Substitutions in a minibinder against a tetratricopeptide repeat protein

The target is a tetratricopeptide repeat protein, or a domain of one: MDGETCLRQAYEAIYQGDFESAVHWFGQAIEIEPENAAYYHSGSITCARSGKLSLALTYAHRAVELKPNDPIYMLNLRVIMSKARIANARHLLAGDSPDVEKSIALLKEASQLDPLSAEANLLLGILYRMQRNYKLALDCLRNALQLEPQHEEAKRLLHEVRAERRRLLKQQYSHYHSRRNR

The starting binder: MAEEIERLLKRLRELAEESGKYEHQGLFLDQLDERAKRAKNNPKAQKALIKVLRIFVKYLEKEVEEAERKR

Co-folded model of the target and the binder:
Amino acid sequence: MDGETCLRQAYEAIYQGDFESAVHWFGQAIEIEPENAAYYHSGSITCARSGKLSLALTYAHRAVELKPNDPIYMLNLRVIMSKARIANARHLLAGDSPDVEKSIALLKEASQLDPLSAEANLLLGILYRMQRNYKLALDCLRNALQLEPQHEEAKRLLHEVRAERRRLLKQQYSHYHSRRNR
Amino acid sequence: MAEEIERLLKRLRELAEESGKYEHQGLFLDQLDERAKRAKNNPKAQKALIKVLRIFVKYLEKEVEEAERKR
Repeated sequence: MDGETCLRQAYEAIYQGDFESAVHWFGQAIEIEPENAAYYHSGSITCARSGKLSLALTYAHRAVELKPNDPIYMLNLRVIMSKARIANARHLLAGDSPDVEKSIALLKEASQLDPLSAEANLLLGILYRMQRNYKLALDCLRNALQLEPQHEEAKRLLHEVRAERRRLLKQQYSHYHSRRNR
Repeated sequence: MAEEIERLLKRLRELAEESGKYEHQGLFLDQLDERAKRAKNNPKAQKALIKVLRIFVKYLEKEVEEAERKR
């Protein structure tokens, strides 16, 4: 069996929505032709869709290594690096003692790596809301909605943050004008 | 900027077909199409996407020119 036959099997699996089988077939194509950058490139995309970010990074790096001046392979690597930053930030936030500061730094890097990442903007909005930085939270949530206008979580969060900001401003105004404090 | 993105995506598909060596064109191009749809209402995202698409078009134009010289 040659690499092109394995590649055809990978595409058939993708067509059927079986990304696990597709990852297997890209692995077989790579074993047959280990210096074929295109197999690593397409394998990395498929691995990322399957949730295998560590393998996706390995494949994307190898494609760039094999063809270091190919901007398509470099863009794909940047997109996968962005996804990995987001996954790391989510992991840091899921623990018993969330590291909000490091998570913000990772998500900023993710947004720089992939400026079209709605997920990075969404998470930044959530974290800025947690810091009560409502201006930055709203900016990030609006960016996420501009990137994905039908994103229901971003719509809900935007509404919630606007309400929280209004309550804070109303509370400050009522305190300033309270006759009890004159 | 939406019209420019559509023009660049069309050009990119034409160049990918002309090159004949773009083995995984569907997967990558589908991702770019989805990104273009997501960027529709975001000028910052549109500017970033245009910059990326111009790099790809220039790269594939160079690949086609090199293939023609080798004929």

All structures and binding effects here are inferred by computation, not observed.

According to the prediction, E23A+L27V makes the binder worse at holding the target. In the starting design, helix 2 sets L27 against target Y11, I14 and S42, while binder E23 lies near the like-charged target E4. The mutant cannot be placed reliably on the target. Valine may be too short to fill the leucine's site, but the two substitutions are not tested separately. Both are dropped.

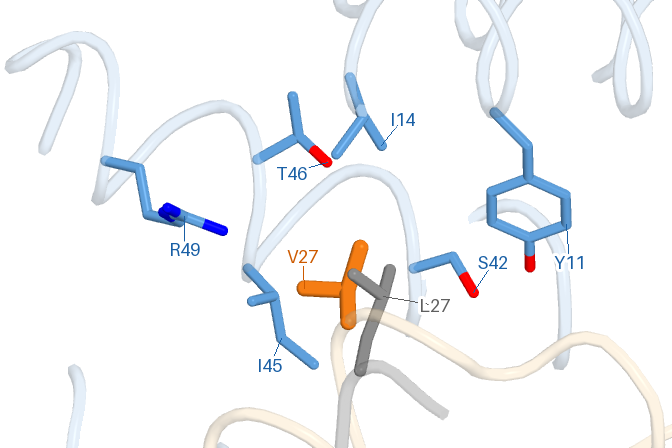
L27V beside target Y11, I14, S42, I45, T46 and R49, with the old side chain gray, the new one orange and the target's residues blue. Each close-up shows one of several predicted models, with close polar atoms joined by dashes; a bond that most other predictions lack is treated as absent in the text.

If the binder is given N41H, it will likely bind the target better. The asparagine, in the loop between binder helices 2 and 3, only grazes target Q146 and P149. Histidine rests against P149, and its flat ring plausibly makes a better partner for proline. N41H is carried forward.

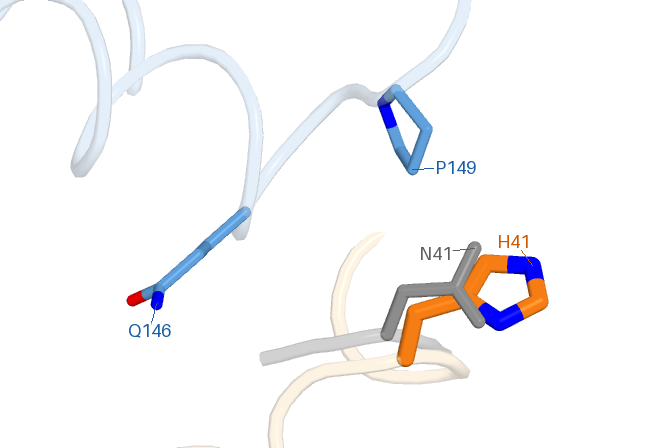
N41H with target Q146 and P149.

The E23R mutant is predicted to bind more strongly than the best design so far. Neither side chain at this helix 2 position holds a steady contact, although neighboring binder Y22 gains packing with target I72 and Y73. Reversing the charge may suit the acidic target E4, which lay near this position at the start, but no salt bridge appears to confirm that. E23R is kept.

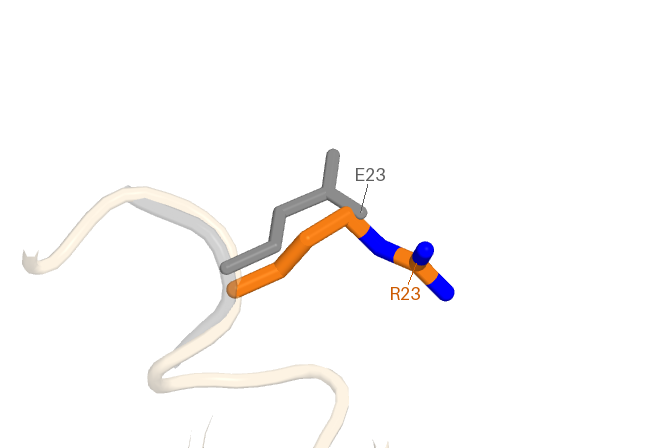
E23R, with no target residue near enough to draw.

Predicted binding after A48I+F56L: improved, tentatively. Both positions are in binder helix 3. Isoleucine just reaches target P115, where alanine had no stable contact. Leucine keeps the phenylalanine's packing on target P71 and I72 but gives up L75. Elsewhere, binder H24 gains a backbone hydrogen bond to target S42, while the binder's K21 loses a salt bridge to target D70, and its Y22 and Q31 lose packing on target Y73 and I45. This mixed exchange does not clearly explain the gain. The pair is kept.

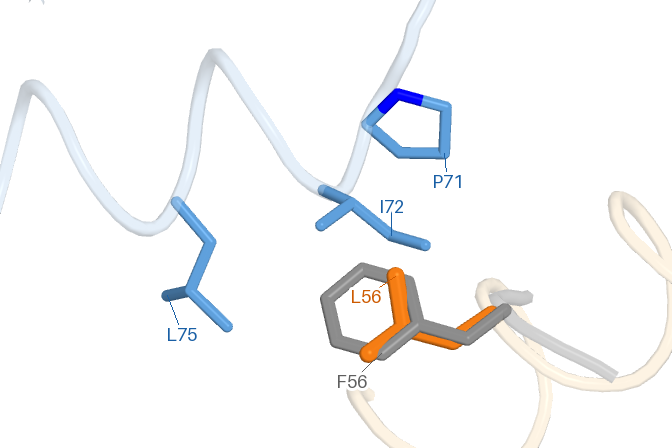
F56L with target P71, I72 and L75.

Computed for R35D: weaker binding to the target. The arginine in helix 2 forms a salt bridge with target D114 and lies against L116. Aspartate retains the L116 contact but loses the bridge, and binder L60 comes away from target I72. Replacing the partner of an acidic residue with another acid is the probable cost. R35 stays.

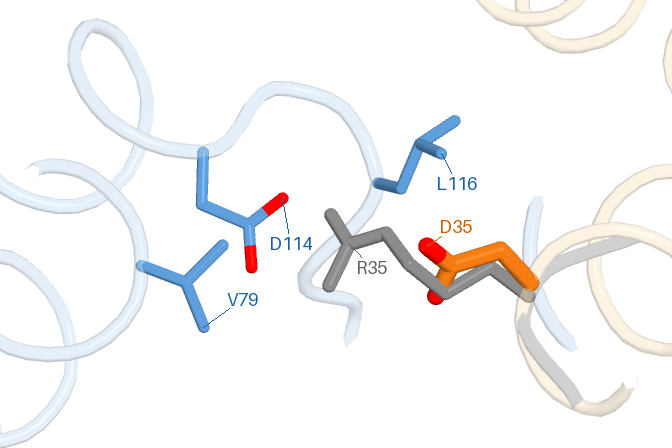
R35D with target V79, D114 and L116.

The prediction has V52F making the binder worse at holding the target. Valine in helix 3 makes only glancing contact with target L75, whereas phenylalanine packs against it. The added contact does not account for the result, though a rigid, bulky ring may be hard to fit here. V52F is discarded.

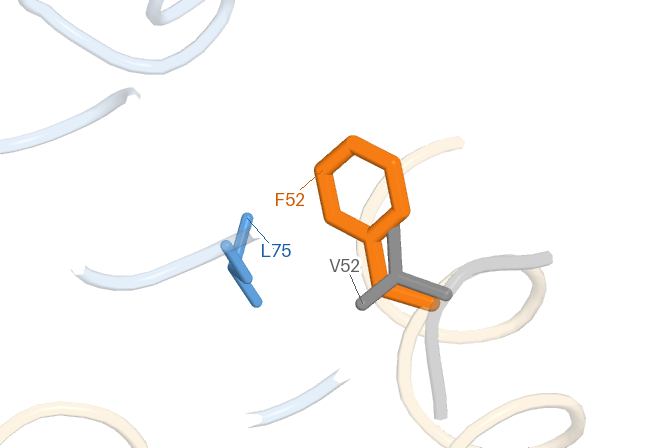
V52F with target L75.

Given Q31F+Y59H, the binder will likely bind about as well as before. In helix 2, Q31 only brushes target I45 and N76, and phenylalanine reaches V79 instead. In helix 3, histidine reproduces the tyrosine's hydrogen bond to target D70 and its packing on D70 and P71. Binder F28 gains contact with target I45, but binder E63 comes near the like-charged D70. These effects may be small or may cancel, and neither substitution is adopted.

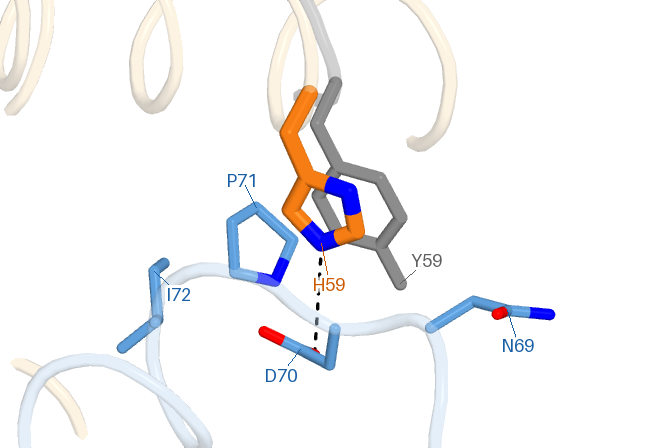
Y59H with target N69, D70, P71 and I72.

The F28A+Q31L mutant is expected to bind less strongly than the best design so far. F28, in helix 2, spreads its ring over target H41, I72 and L75, while alanine scarcely reaches H41, I45 and I72. Leucine at binder position 31 settles against target I45. The likeliest reading is that this modest addition cannot replace the lost aromatic surface, although F28A is not tested alone. Both are dropped.

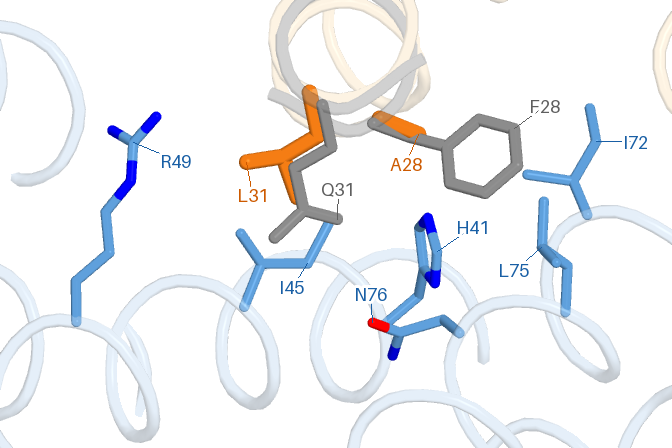
F28A+Q31L with target H41, I45, R49, I72, L75 and N76.

Predicted binding after Y59K: greatly reduced. Lysine still touches target P71, but the tyrosine's hydrogen bond and packing with D70 are gone. New contacts from binder K44, A45 and L56 to target Q146, L147 and L75, respectively, do not make up for it. Since histidine preserved the D70 contacts, this site seems to want a hydrogen-bonding ring, for which a flexible positive side chain is a poor replacement. Y59K is discarded.

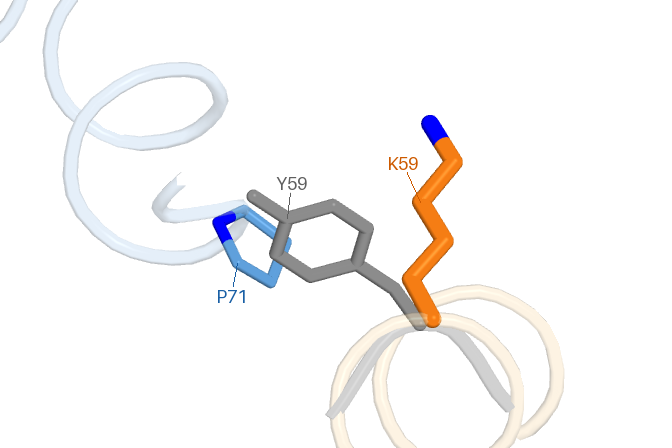
Y59K with target P71, the old binder overlaid on the new pose.

Computed for R38N+H41Y: essentially unaltered binding. By this stage binder R38, in helix 2, only skims target Q146, L147 and E148, and asparagine lies against E148. At binder loop position 41, neither histidine nor tyrosine holds a lasting contact in these models. Little appears to be lost or gained, and the pair is not taken up.

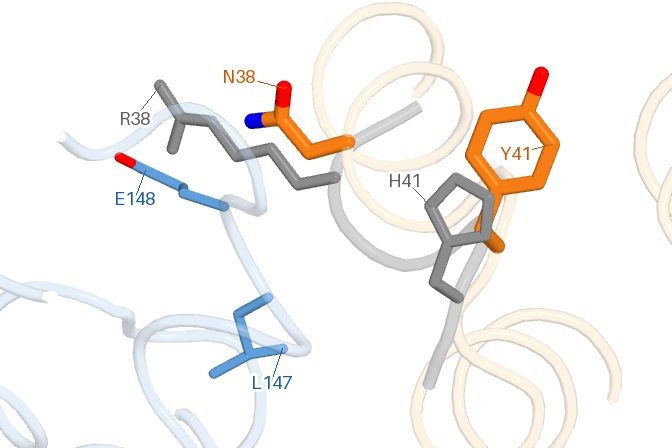
R38N+H41Y with target L147 and E148.

According to the prediction, Q31P+A45M makes the binder far worse at holding the target. Binder Q31 lightly touches target I45 and N76, and binder A45, in helix 3, lightly touches L116 and L147. The mutant yields no trustworthy bound arrangement. Proline lacks the backbone hydrogen-bond donor that a helix needs and could distort helix 2, though crowding by methionine cannot be excluded. Both are dropped.

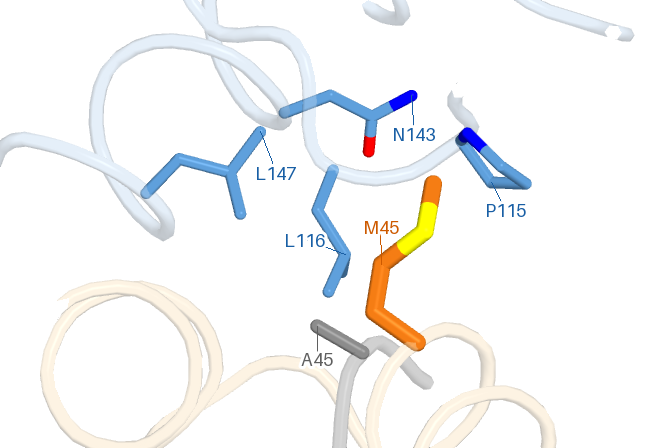
A45M with target P115, L116, N143 and L147.

If the binder is given Q25H+V52Q, it will likely bind the target better. In helix 2, histidine gives up the glutamine's hydrogen bond to target H41 and most of its contact with I72. In helix 3, Q52 packs on target L75. F52 did so too, so the slimmer, more flexible glutamine may fit more easily, but its effect is not isolated. Binder R23 now lies against target L7 and Y11, binder H24 leaves L7, and binder F28 adds target I45. Both substitutions are carried forward.

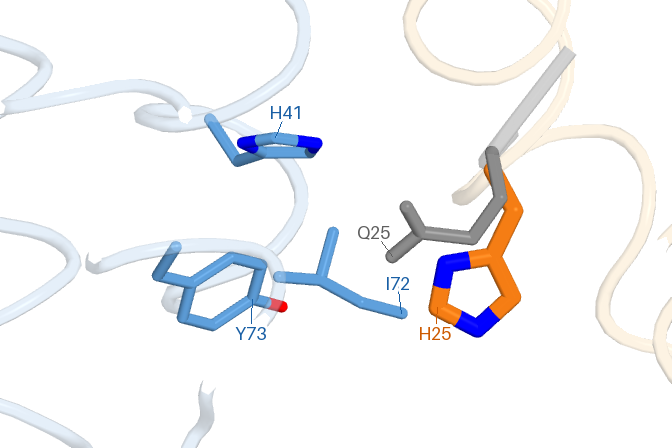
Q25H with target H41, I72 and Y73.

The A45G mutant is predicted to bind about as strongly as the best design so far. Removing the methyl group loses a faint contact with target L147 and leaves one with L116, while binder R23 gains a salt bridge to target E4. The methyl seems to contribute little. A45 stays.

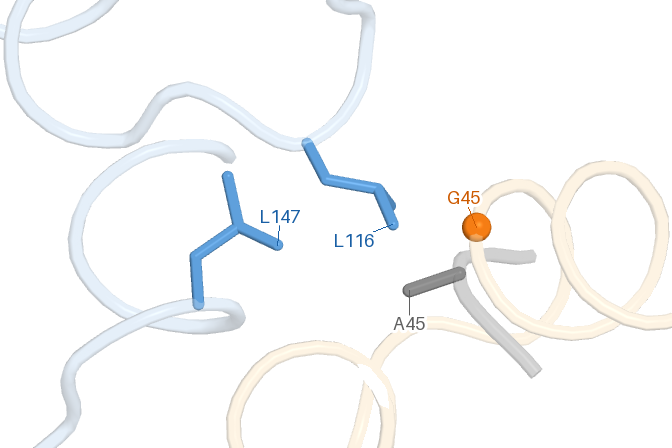
A45G with target L116 and L147.

Predicted binding after N42S: improved, tentatively. In this binder loop position, serine preserves the asparagine's hydrogen bond to the backbone of target Q146, and the packing shifts from Q146 to L147 and P149. Binder K44 gains a hydrogen bond to Q146, and binder R23 bridges to target E4 while leaving L7. The shorter side chain may let the loop seat more closely, enough to outweigh binder K21 approaching the like-charged target K67. N42S is kept.

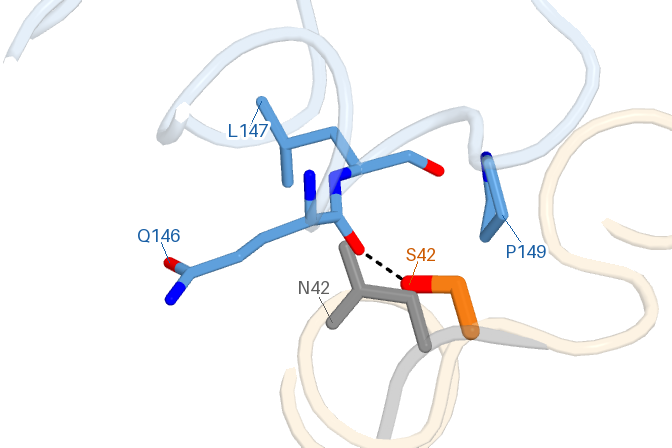
N42S with target Q146, L147 and P149.

Computed for G26A+Y59H: tighter binding to the target. Alanine in helix 2 just reaches target Y11, which glycine did not, and generally stabilizes a helix better. Binder H59 keeps the hydrogen bond to target D70 and the packing on D70 and P71, and adds I72. Binder R23 regains target L7 and binder K21 moves away from target K67, though binder K44 loses target L147. Y59H brought no net gain alongside Q31F, but its partner and background both differ now, so the credit cannot be assigned. Both are kept.

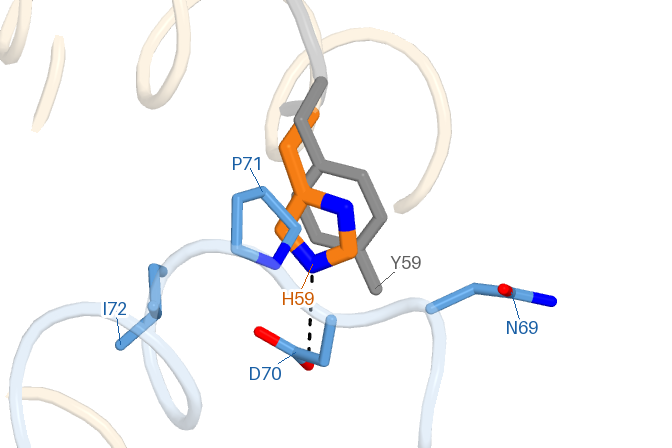
Y59H with target N69, D70, P71 and I72.

In the prediction, H41Q+I55V leaves the binder no better or worse at holding the target. In the binder loop, glutamine replaces the histidine's light contacts with target P149 and Q150 by a hydrogen bond to Q150. In helix 3, valine packs on target P71 as isoleucine does. Contact with target L147 passes from binder S42 to K44. An exposed hydrogen bond competes with water, which may explain why it adds little. The pair is not adopted.

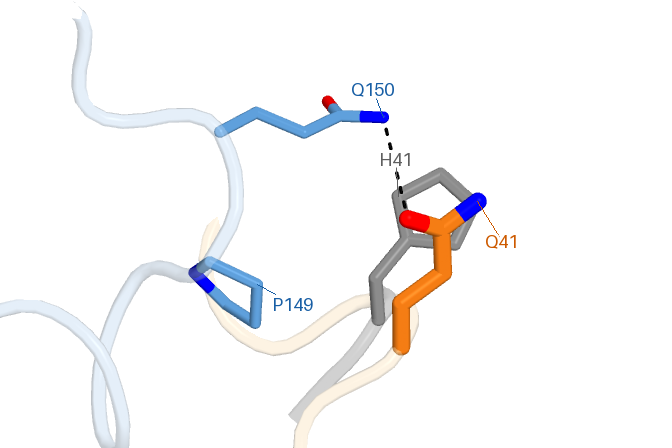
H41Q with target P149 and Q150.

With K44R+E63D, the binder will likely bind the target no differently. Both positions lie in helix 3. Arginine keeps the lysine's hydrogen bond and packing with target Q146 and adds a hydrogen bond to N143. The shorter aspartate withdraws from the like-charged target D70. Both changes look helpful, so the contacts leave the flat result unexplained. Neither is kept.

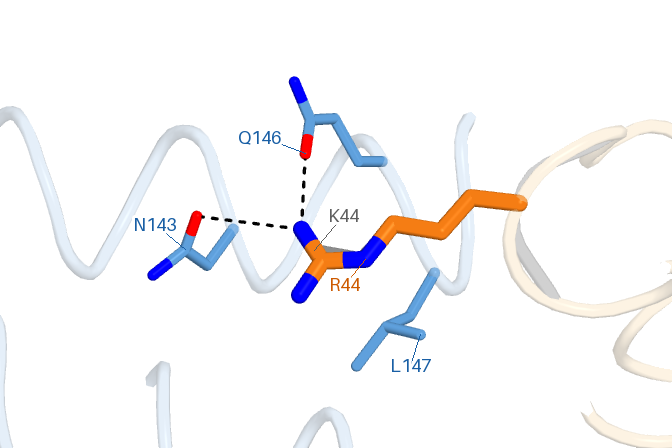
K44R with target N143, Q146 and L147.

The L49M mutant is expected to bind about as strongly as the best design so far. Either side chain packs from helix 3 onto target L116, and binder K44 picks up target L147 in the mutant. The two similarly sized hydrophobic residues appear interchangeable here. L49 stays.

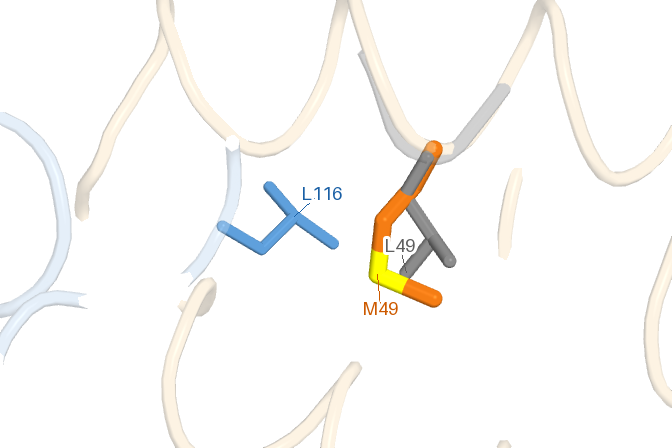
L49M with target L116.

The best design overall carries E23R+Q25H+G26A+N41H+N42S+A48I+V52Q+F56L+Y59H. It is predicted to bind far better than the starting design, with a confidently modelled interface.

Its sequence: MAEEIERLLKRLRELAEESGKYRHHALFLDQLDERAKRAKHSPKAQKILIKQLRILVKHLEKEVEEAERKR

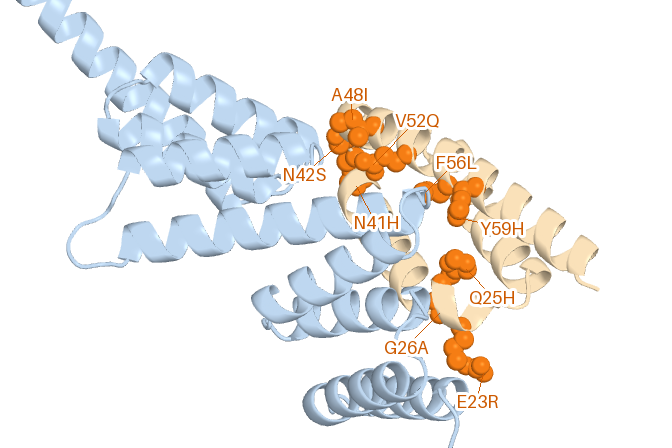
The final complex, with the target pale blue, the binder pale orange and the side chains that differ from the start as orange spheres.

The predictions favor a binder that covers this target's hydrophobic surface with two helices. On helix 2, they favor leucine at 27 against target Y11, I14, S42 and I45, and a large ring at 28 across target H41, I45, I72, L75 and N76. Arginines at binder positions 23 and 35 meet target E4 and D114. On helix 3, the favored design has aliphatic side chains at 48 and 49 for target P115 and L116, and at 55, 56 and 60 for target P71 and I72. Glutamine at 52 lies against target L75, and position 59 calls for a ring, histidine or tyrosine, that can hydrogen-bond to target D70. In the loop, a small serine at binder position 42 suits the backbone of target Q146, with lysine or arginine at 44 also bonding to Q146.

The predictions disfavor an acid at binder position 35, phenylalanine at 52 and lysine at 59. On the less certain evidence of paired substitutions, they also argue against shrinking binder L27 or F28 and against proline within helix 2. Extra contacts alone do not reliably improve predicted binding.